Nanobody variants against a Streptomyces MEDS domain protein

The nanobody covers a loop-rich surface of its target, a MEDS domain-containing protein from Streptomyces. This surface combines aromatic and proline side chains with exposed backbone and several acidic residues. All structures and binding effects described here are computed rather than measured, and may be mistaken.

Target sequence: MAQHTAAAGQETAVSWDGIPVAPGDHLCALYRGPTERDELVRPFLADGLRAGHICLLLAAPDDATSFRETLAAHETPSGDGPSGRLQIKVPQDGYLEDGAFDGDRMLRRMADWSAEMFHGHDGDMARLTADMSWAGPLLRPAFIRGLIRYEMRVAPWLGSYPQVGVCMYDLEVFGGDLIVPLVKAHAKIWVGGRLVENPYHLVG

Starting nanobody sequence: QLQLVESGGGLVQAGGSMRLSCAASGTIAGMNFGWHRQAPGKQRELVAKIYRVITAYDDSVKGRFTISRDNTKNTVYLQMNSLKVEDTAVYYCAAVSNTGGYRRYWGQGTQVTVSS

Co-folded model of the target and the binder:
């Protein structure tokens, strides 16, 4: 960016269907299948990169490769090569480190990532997105309780850095009685192409 | 609309100290702030940033500059010690709104000139 004297303080608005997204927000995105997931997350990350945000996406390896290829151009508008503003992780980098989910370990990993993003870059904001489909083979009562506890701990942690978190849940993987408790951990919900305030969100 | 006004710049001898202030027209609680500078003929660069209680600094100023905030006065500060001629620049305060889609707001800038 050559000169950053942004006339009148103009910045890119972050909005899904007119509702604002603010730092510290913990969003739950509900989608059906990879086409809808990509239509939800790709513009969100592209907008973030254009706004100078640092963007993190956690996705399955095949999806990670595709997103890296299609989003790279937004990371370096001047064509000077990668700026490090797009960071793509796979479940083995965090959620399934050592082959198993551990919510405390994952929180520590995310804290390390957010510190690096804050200290290592000059961006104003981070957009953290995670496709939670890695959990599909692990869905049983004890795992689900652990996942819910994790999601409840993520919400208060997000405010530690200038960031927004989006947890993306495939409704073809997560059934109705499984998804409701997970949704309660999030202040805002993206569903059916709309972002809405969650009236059932439990706040501290 | 948030307005930012920098003050405290001027002429200072190398090795000296100076404190810049950035007064905001509204509450700054929960907002992300940064100090940037632009030297003649160079691009604007981040110097220091603060979010709540966490801070980060460009390597060129670590140990010499300290960013801080006073939410009761809606003011952000940059304490600059051990100033060098290379620190000569226009210094800008920047804030990122915690509402309205992460808008970044800039102050008008304040000149800091460090003489040898």
């Amino acid at each position: 960016m050559a000169q950053h004297t942004a006339a009148a303080g103009q910045e890119t608005a972050v909005s899904w269907d007119g509702i604002p997204v603010a730092p510290g927000d913990h969003l739950c995105a509900l989608y059906r299948g990879p086409t809808e997931r990509d239509e939800l997350v790709r513009p969100f990350l592209a907008d973030g990169l254009r706004a100078g945000h640092i963007c993190l996406l956690l996705a399955a390896p095949d999806d990670a490769t595709s997103f890296r290829e299609t989003l790279a151009a937004h990371e370096t508008p001047s064509g000077d090569g990668p700026s490090g503003r797009l960071q793509i992780k796979v479940p083995q980098d965090g959620y399934l480190e050592d082959g198993a989910f551990d919510g405390d370990r994952m929180l520590r990993r995310m804290a390390d990532w957010s510190a690096e993003m804050f200290h290592g870059h000059d961006g104003d904001m981070a957009r953290l997105t995670a496709d939670m489909s890695w959990a599909g083979p692990l869905l049983r009562p004890a795992f689900i309780r652990g996942l819910i506890r994790y999601e409840m701990r993520v919400a208060p942690w997000l405010g530690s850095y200038p960031q927004v978190g989006v947890c993306m849940y495939d409704l073809e993987v997560f059934g109705g009685d499984l998804i409701v408790p997970l949704v309660k951990a999030h202040a805002k919900i993206w569903v059916g192409g709309r972002l809405v305030e969650n009236p059932y969100h439990l706040v501290g | 609309q948030l307005q930012l006004v920098e003050s405290g710049g001027g002429l200072v001898q190398a090795g000296g100290s100076m404190r810049l202030s950035c007064a905001a027209s509204g509450t700054i609680a929960g907002m992300n702030f940064g100090w940037h500078r632009q030297a003649p003929g160079k691009q604007r660069e981040l110097v220091a940033k603060i979010y709540r209680v966490i801070t980060a600094y460009d390597d060129s100023v670590k140990g010499r500059f300290t960013i801080s905030r006073d939410n009761t006065k809606n003011t952000v500060y940059l304490q600059m010690n051990s100033l060098k001629v290379e620190d000569t620049a226009v210094y800008y305060c920047a804030a990122v709104s915690n509402t309205g889609g992460y808008r970044r707001y800039w102050g008008q800038g304040t000149q800091v000139t460090v003489s040898s």

Residues are numbered sequentially along each chain, without an antibody numbering scheme. Each candidate is made from and compared with the baseline, the best design so far, which is initially the starting nanobody.

1. Problem: What does N32→L do in the binder's CDR1? Solution: Predicted affinity increases. Asparagine hydrogen-bonds to the backbone of target D124 and rests against target P162, whereas leucine packs against both. Binder Y102 also loses its hydrogen bonds to the backbone of target V21 and A22. The nonpolar fit of leucine apparently outweighs these polar losses, and L32 enters the baseline.

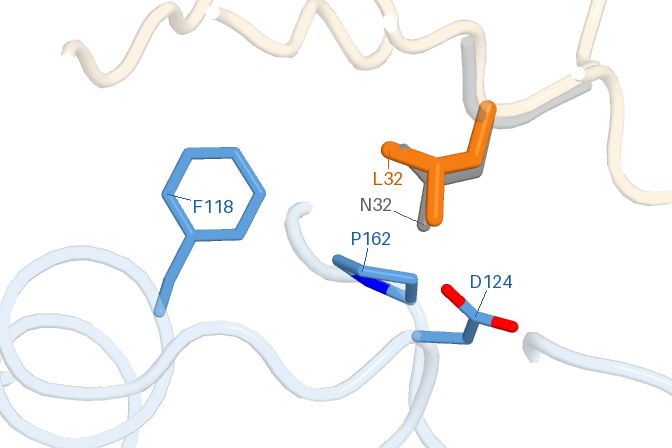
N32→L is shown with the old side chain in gray, the new one in orange, and target F118, D124 and P162 in blue. Dashes in these pictures mark polar contacts in a single prediction; the discussion ignores those that don't recur across predictions.

2. Problem: How does R103→K in the binder's CDR3 fare? Solution: Predicted affinity stays about the same. Neither arginine nor lysine makes a lasting contact with the target in this comparison, so exchanging one positive side chain for another probably disturbs little. The baseline keeps R103.

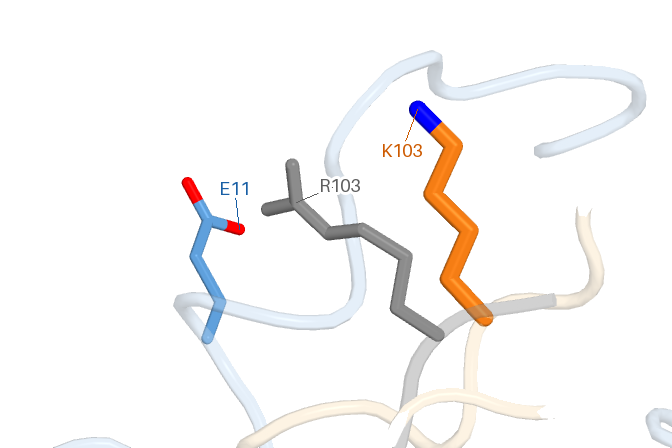
R103→K is shown with target E11.

3. Problem: What follows from A56→Q in the binder's CDR2? Solution: Predicted affinity decreases sharply. Alanine lies against target F118 and H119, while the glutamine candidate cannot be placed reliably on the target. A likely reason is that these rings leave room for a methyl group but not for a longer, polar side chain. A56 stays.

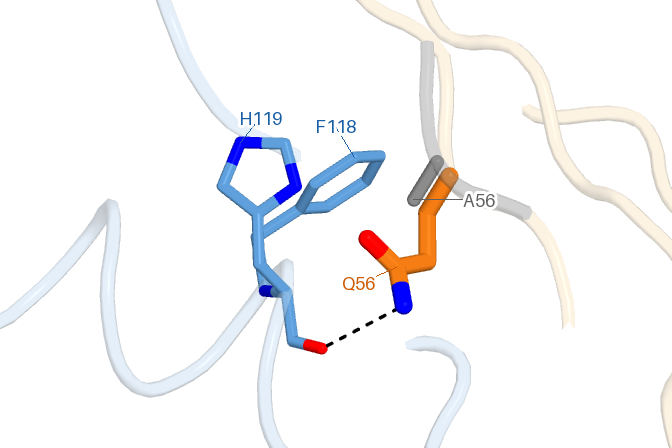
A56→Q appears beside target F118 and H119.

4. Problem: What is the effect of Y51→V in the binder's CDR2? Solution: There is a large decrease in predicted affinity. Tyrosine spans target F118, S160, Y161 and P162, linking two separate stretches of the chain. With valine, no dependable binding arrangement emerges. Valine is hydrophobic but probably too short to cover the same surface, and the baseline retains Y51.

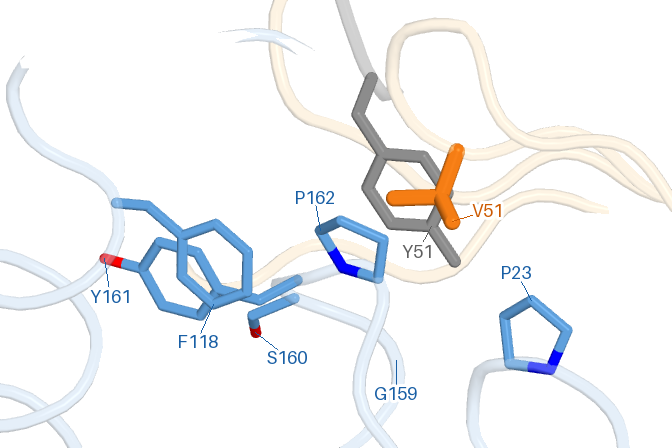
Y51→V is drawn among target residues including F118, S160, Y161 and P162.

5. Problem: How does the design respond to R52→Y in its CDR2? Solution: Predicted affinity decreases greatly. Arginine lies against target G159 and hydrogen-bonds to its backbone, whereas the tyrosine candidate's position is uncertain. A rigid ring may be unable to present a hydrogen-bond donor where the long, flexible arginine does. The change is dropped.

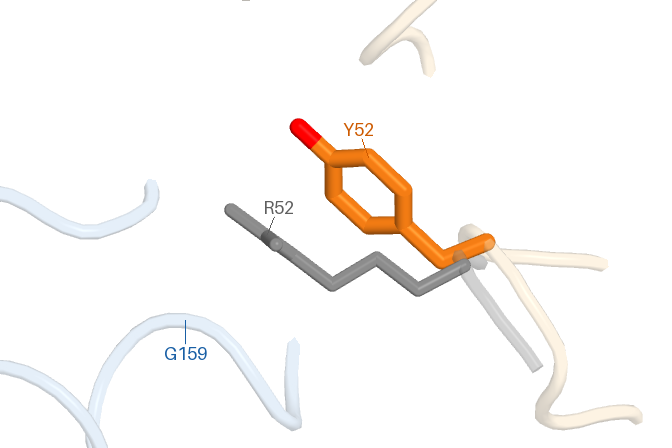
R52→Y is shown next to target G159.

6. Problem: What happens with N98→Y in the binder's CDR3? Solution: This change increases predicted affinity. Asparagine only grazes target A22 and P23, but tyrosine packs against target P23 and M125 and hydrogen-bonds to the D124 backbone. The nanobody shifts, and its L32 trades contact with target P162 for F118. Tyrosine seems to fill underused space, offering a ring to proline and methionine while also making a polar link. Y98 joins L32 in the baseline.

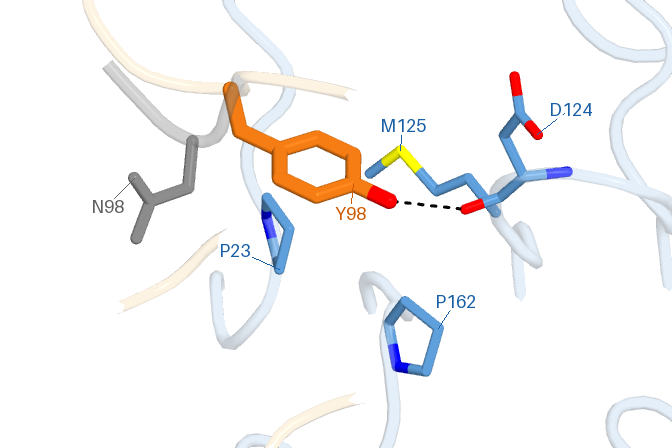
N98→Y is shown with target P23, D124, M125 and P162, with the old binder laid onto the new pose.

7. Problem: What does K49→Y do in the binder's CDR2? Solution: Predicted affinity decreases steeply. Lysine packs against target F118 and hydrogen-bonds to the backbone of target F118, H121 and G123. The tyrosine candidate yields no trustworthy complex. Lysine's ammonium group can donate to several carbonyl oxygens at once, an arrangement that one hydroxyl on a bulky ring presumably cannot replace. K49 remains.

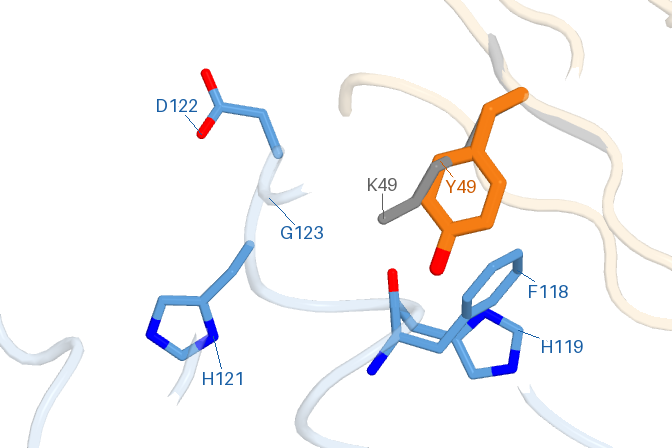
K49→Y is laid onto the earlier design's pose, with target F118, H119, H121, D122 and G123 drawn.

8. Problem: How does R103→Y in the binder's CDR3 compare with the baseline? Solution: Predicted affinity is essentially unchanged. Arginine only brushes target E11, while tyrosine settles against target Q10. Elsewhere, binder K49 loses its hydrogen bond to the backbone of target G123. The gain and loss may cancel, or both may be minor. The change is not carried forward.

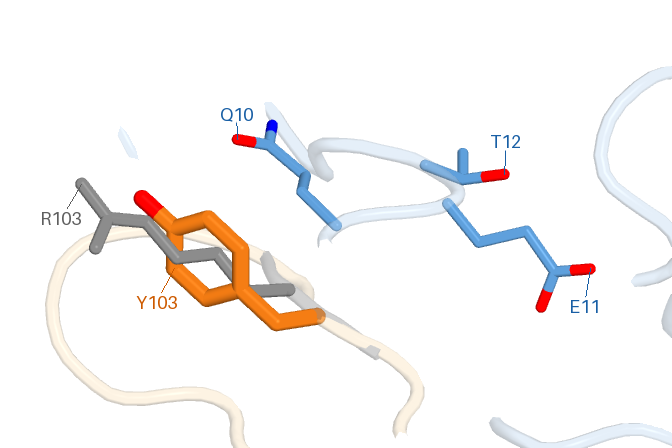
R103→Y appears with target Q10, E11 and T12.

9. Problem: What comes of R104→Y in the binder's CDR3? Solution: Predicted affinity decreases by a wide margin. Arginine forms a salt bridge with target D124, and with tyrosine in its place the nanobody has no well-defined position. A neutral ring cannot balance the aspartate's charge, which plausibly accounts for the loss. The baseline keeps R104.

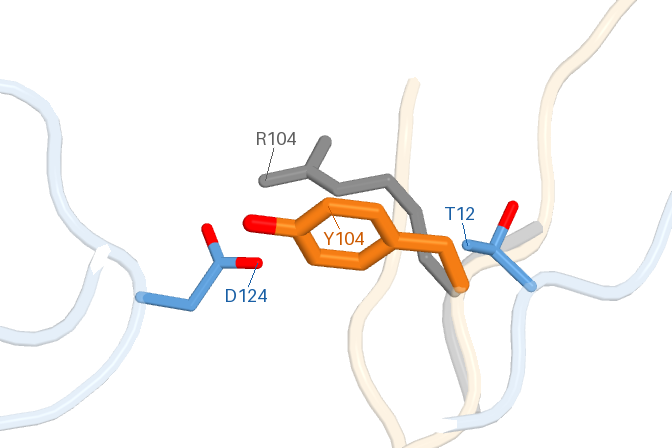
R104→Y is laid onto the earlier design's pose, beside target T12 and D124.

10. Problem: What is the result of R103→H in the binder's CDR3? Solution: Predicted affinity holds roughly steady. Histidine packs against target E11, which arginine scarcely reaches, and binder Y102 gains contact with target T12. These additions seem to contribute little, so a new contact does not always mean a better design. R103 stays.

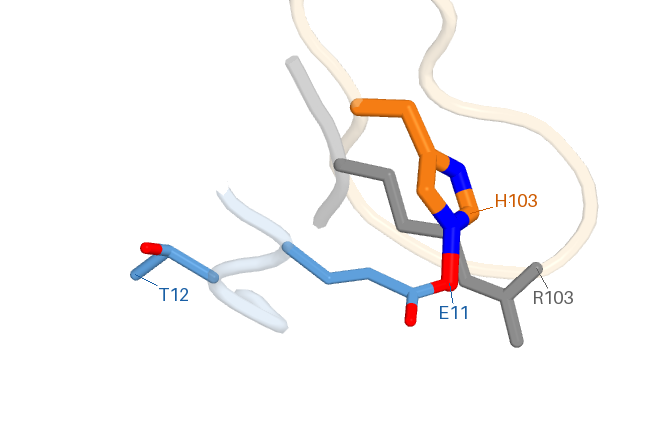
R103→H is drawn with target E11 and T12.

11. Problem: How does Y102→T in the binder's CDR3 fare? Solution: Predicted affinity increases. In the baseline, tyrosine touches target V14 and D124 and hydrogen-bonds to the latter. Threonine still touches D124, and its backbone now hydrogen-bonds to the backbone of target T12. The nanobody moves, and target D122 gains a hydrogen bond from binder H36 and a salt bridge with binder R104. The smaller side chain may permit this new seating, so the benefit could lie partly at other positions. T102 joins L32 and Y98 in the baseline.

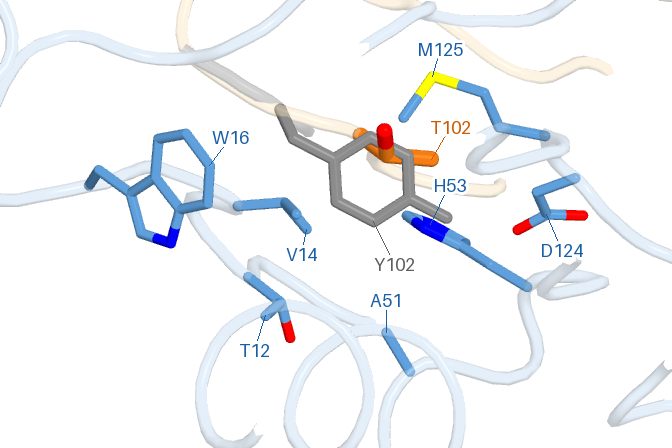
Y102→T is shown among target residues including T12, V14, H53, D124 and M125.

12. Problem: What follows from I54→V in the binder's CDR2? Solution: Predicted affinity decreases. Both side chains contact target F118 and Y161, but valine is one carbon smaller. Binder L32 loses contact with target D124, and framework residues H36 and L46 lose theirs with target D122. In exchange, binder Y98 reaches target P162 and the G123 backbone, and binder R104 bonds to the D122 backbone. A looser fit against the aromatic rings is plausible, though these mixed contacts do not settle the cause. I54 is retained.

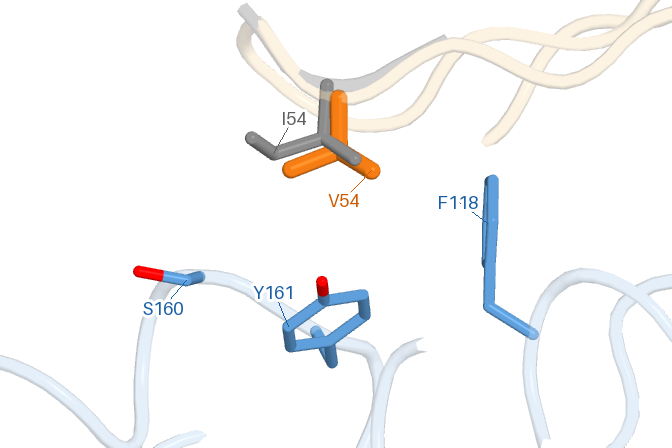
I54→V appears with target F118, S160 and Y161.

13. Problem: What does A29→E do in the binder's CDR1? Solution: There is no appreciable change in predicted affinity. Neither alanine nor glutamate touches the target consistently, so the added negative charge probably lies too far from the interface to matter. The baseline keeps A29.

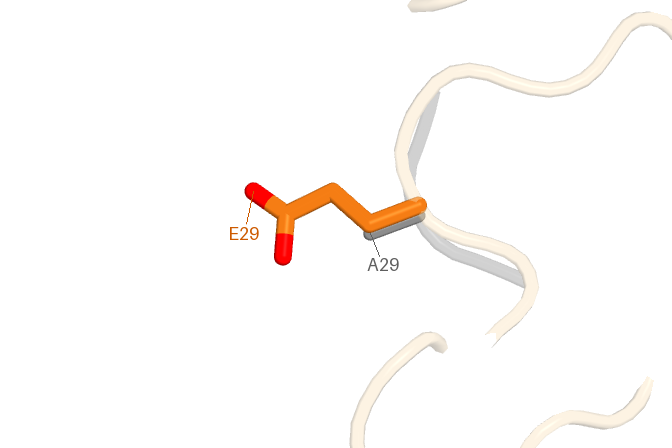
A29→E is shown with no target residue close enough to be drawn.

14. Problem: What happens with Y51→G in the binder's CDR2? Solution: Predicted affinity decreases sharply. Glycine removes the whole side chain that covers target F118, S160, Y161 and P162, and the candidate finds no reliable placement. Lost packing is the likely cause, as with valine, and extra backbone flexibility may add to it. Y51 stays.

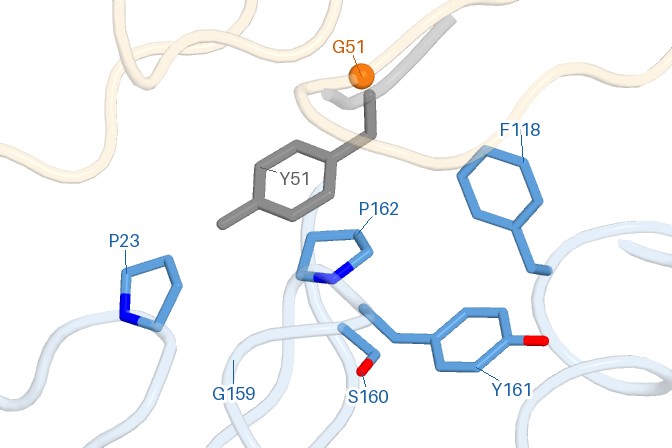
Y51→G is laid onto the earlier design's pose, with target residues including F118, S160, Y161 and P162.

15. Problem: How does the design respond to T102→R in its CDR3? Solution: The change decreases predicted affinity. Arginine keeps contact with target D124 and adds a salt bridge to it, but the backbone hydrogen bond to target T12 disappears. The nanobody shifts, and its H36 hydrogen bond and R104 salt bridge to target D122 are lost too. Like tyrosine, arginine may be too bulky for the seating that threonine allows. The baseline retains T102.

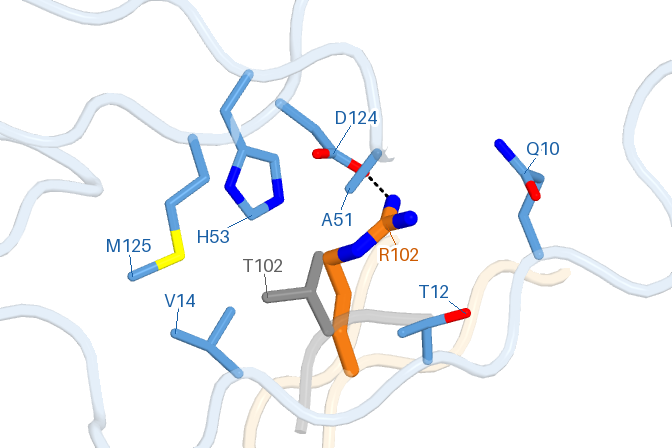
T102→R is drawn among target residues including T12, V14, D124 and M125.

16. Problem: What is the effect of Y51→H in the binder's CDR2? Solution: Predicted affinity decreases greatly. Tyrosine fits against target F118, S160, Y161 and P162, whereas histidine leaves the complex poorly defined. Aromatic character alone appears insufficient, perhaps because histidine's smaller, more polar ring cannot span this patch. The change is discarded.

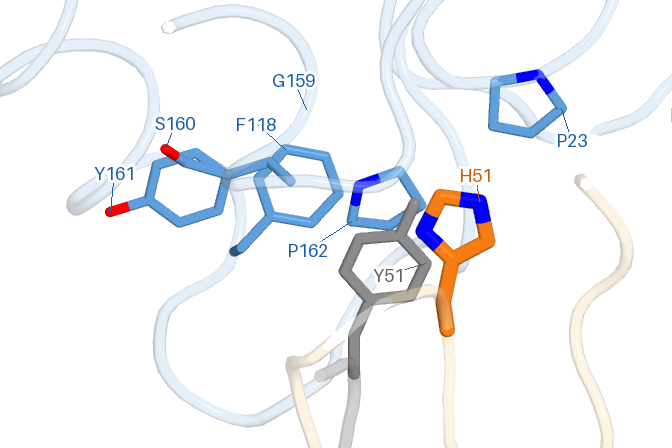
Y51→H is shown with target residues including F118, S160, Y161 and P162.

The best design overall is candidate 11, which carries N32→L/N98→Y/Y102→T. Its predicted affinity is far higher than that of the starting nanobody, and its interface is modelled with confidence.

Final nanobody sequence: QLQLVESGGGLVQAGGSMRLSCAASGTIAGMLFGWHRQAPGKQRELVAKIYRVITAYDDSVKGRFTISRDNTKNTVYLQMNSLKVEDTAVYYCAAVSYTGGTRRYWGQGTQVTVSS

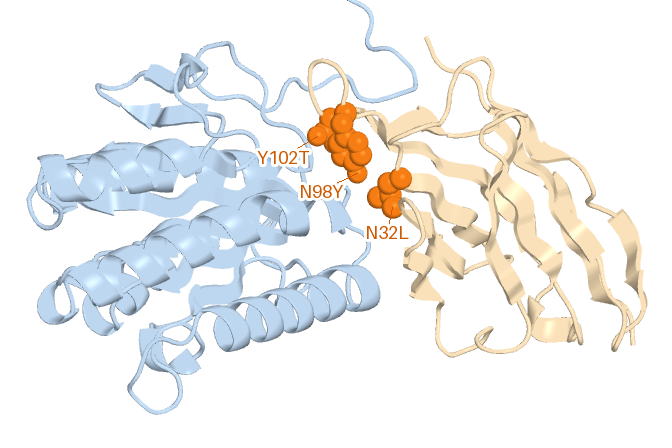
The final complex has the target in pale blue, the binder in pale orange, and the side chains of N32→L/N98→Y/Y102→T as orange spheres.

On this target, the predictions favor a closely fitted CDR2 over the patch around target F118 and Y161. Binder position 51 does best with tyrosine's broad ring, position 54 with isoleucine over the shorter valine, and position 56 with a small alanine. Leucine at binder position 32 extends the packing from target F118 to D124, while tyrosine at 98 covers target P23 and M125 and bonds to the D124 backbone.

Around that patch, they favor well-placed hydrogen-bond donors and positive charge. Binder K49 engages the backbone of target F118 and H121, binder R52 that of target G159, and binder R104 pairs with the acidic target residues D122 and D124. A compact threonine at binder position 102 goes with a backbone link to target T12 and a seating in which framework H36 and L46 both meet target D122.

The predictions argue against shrinking binder Y51 or I54, putting glutamine at 56 or a bulky residue at 102, and replacing K49, R52 or R104 with tyrosine. Binder positions 29 and 103 tolerate the changes tried but gain nothing from them, even though R103 forms a salt bridge with target E11 in the final model.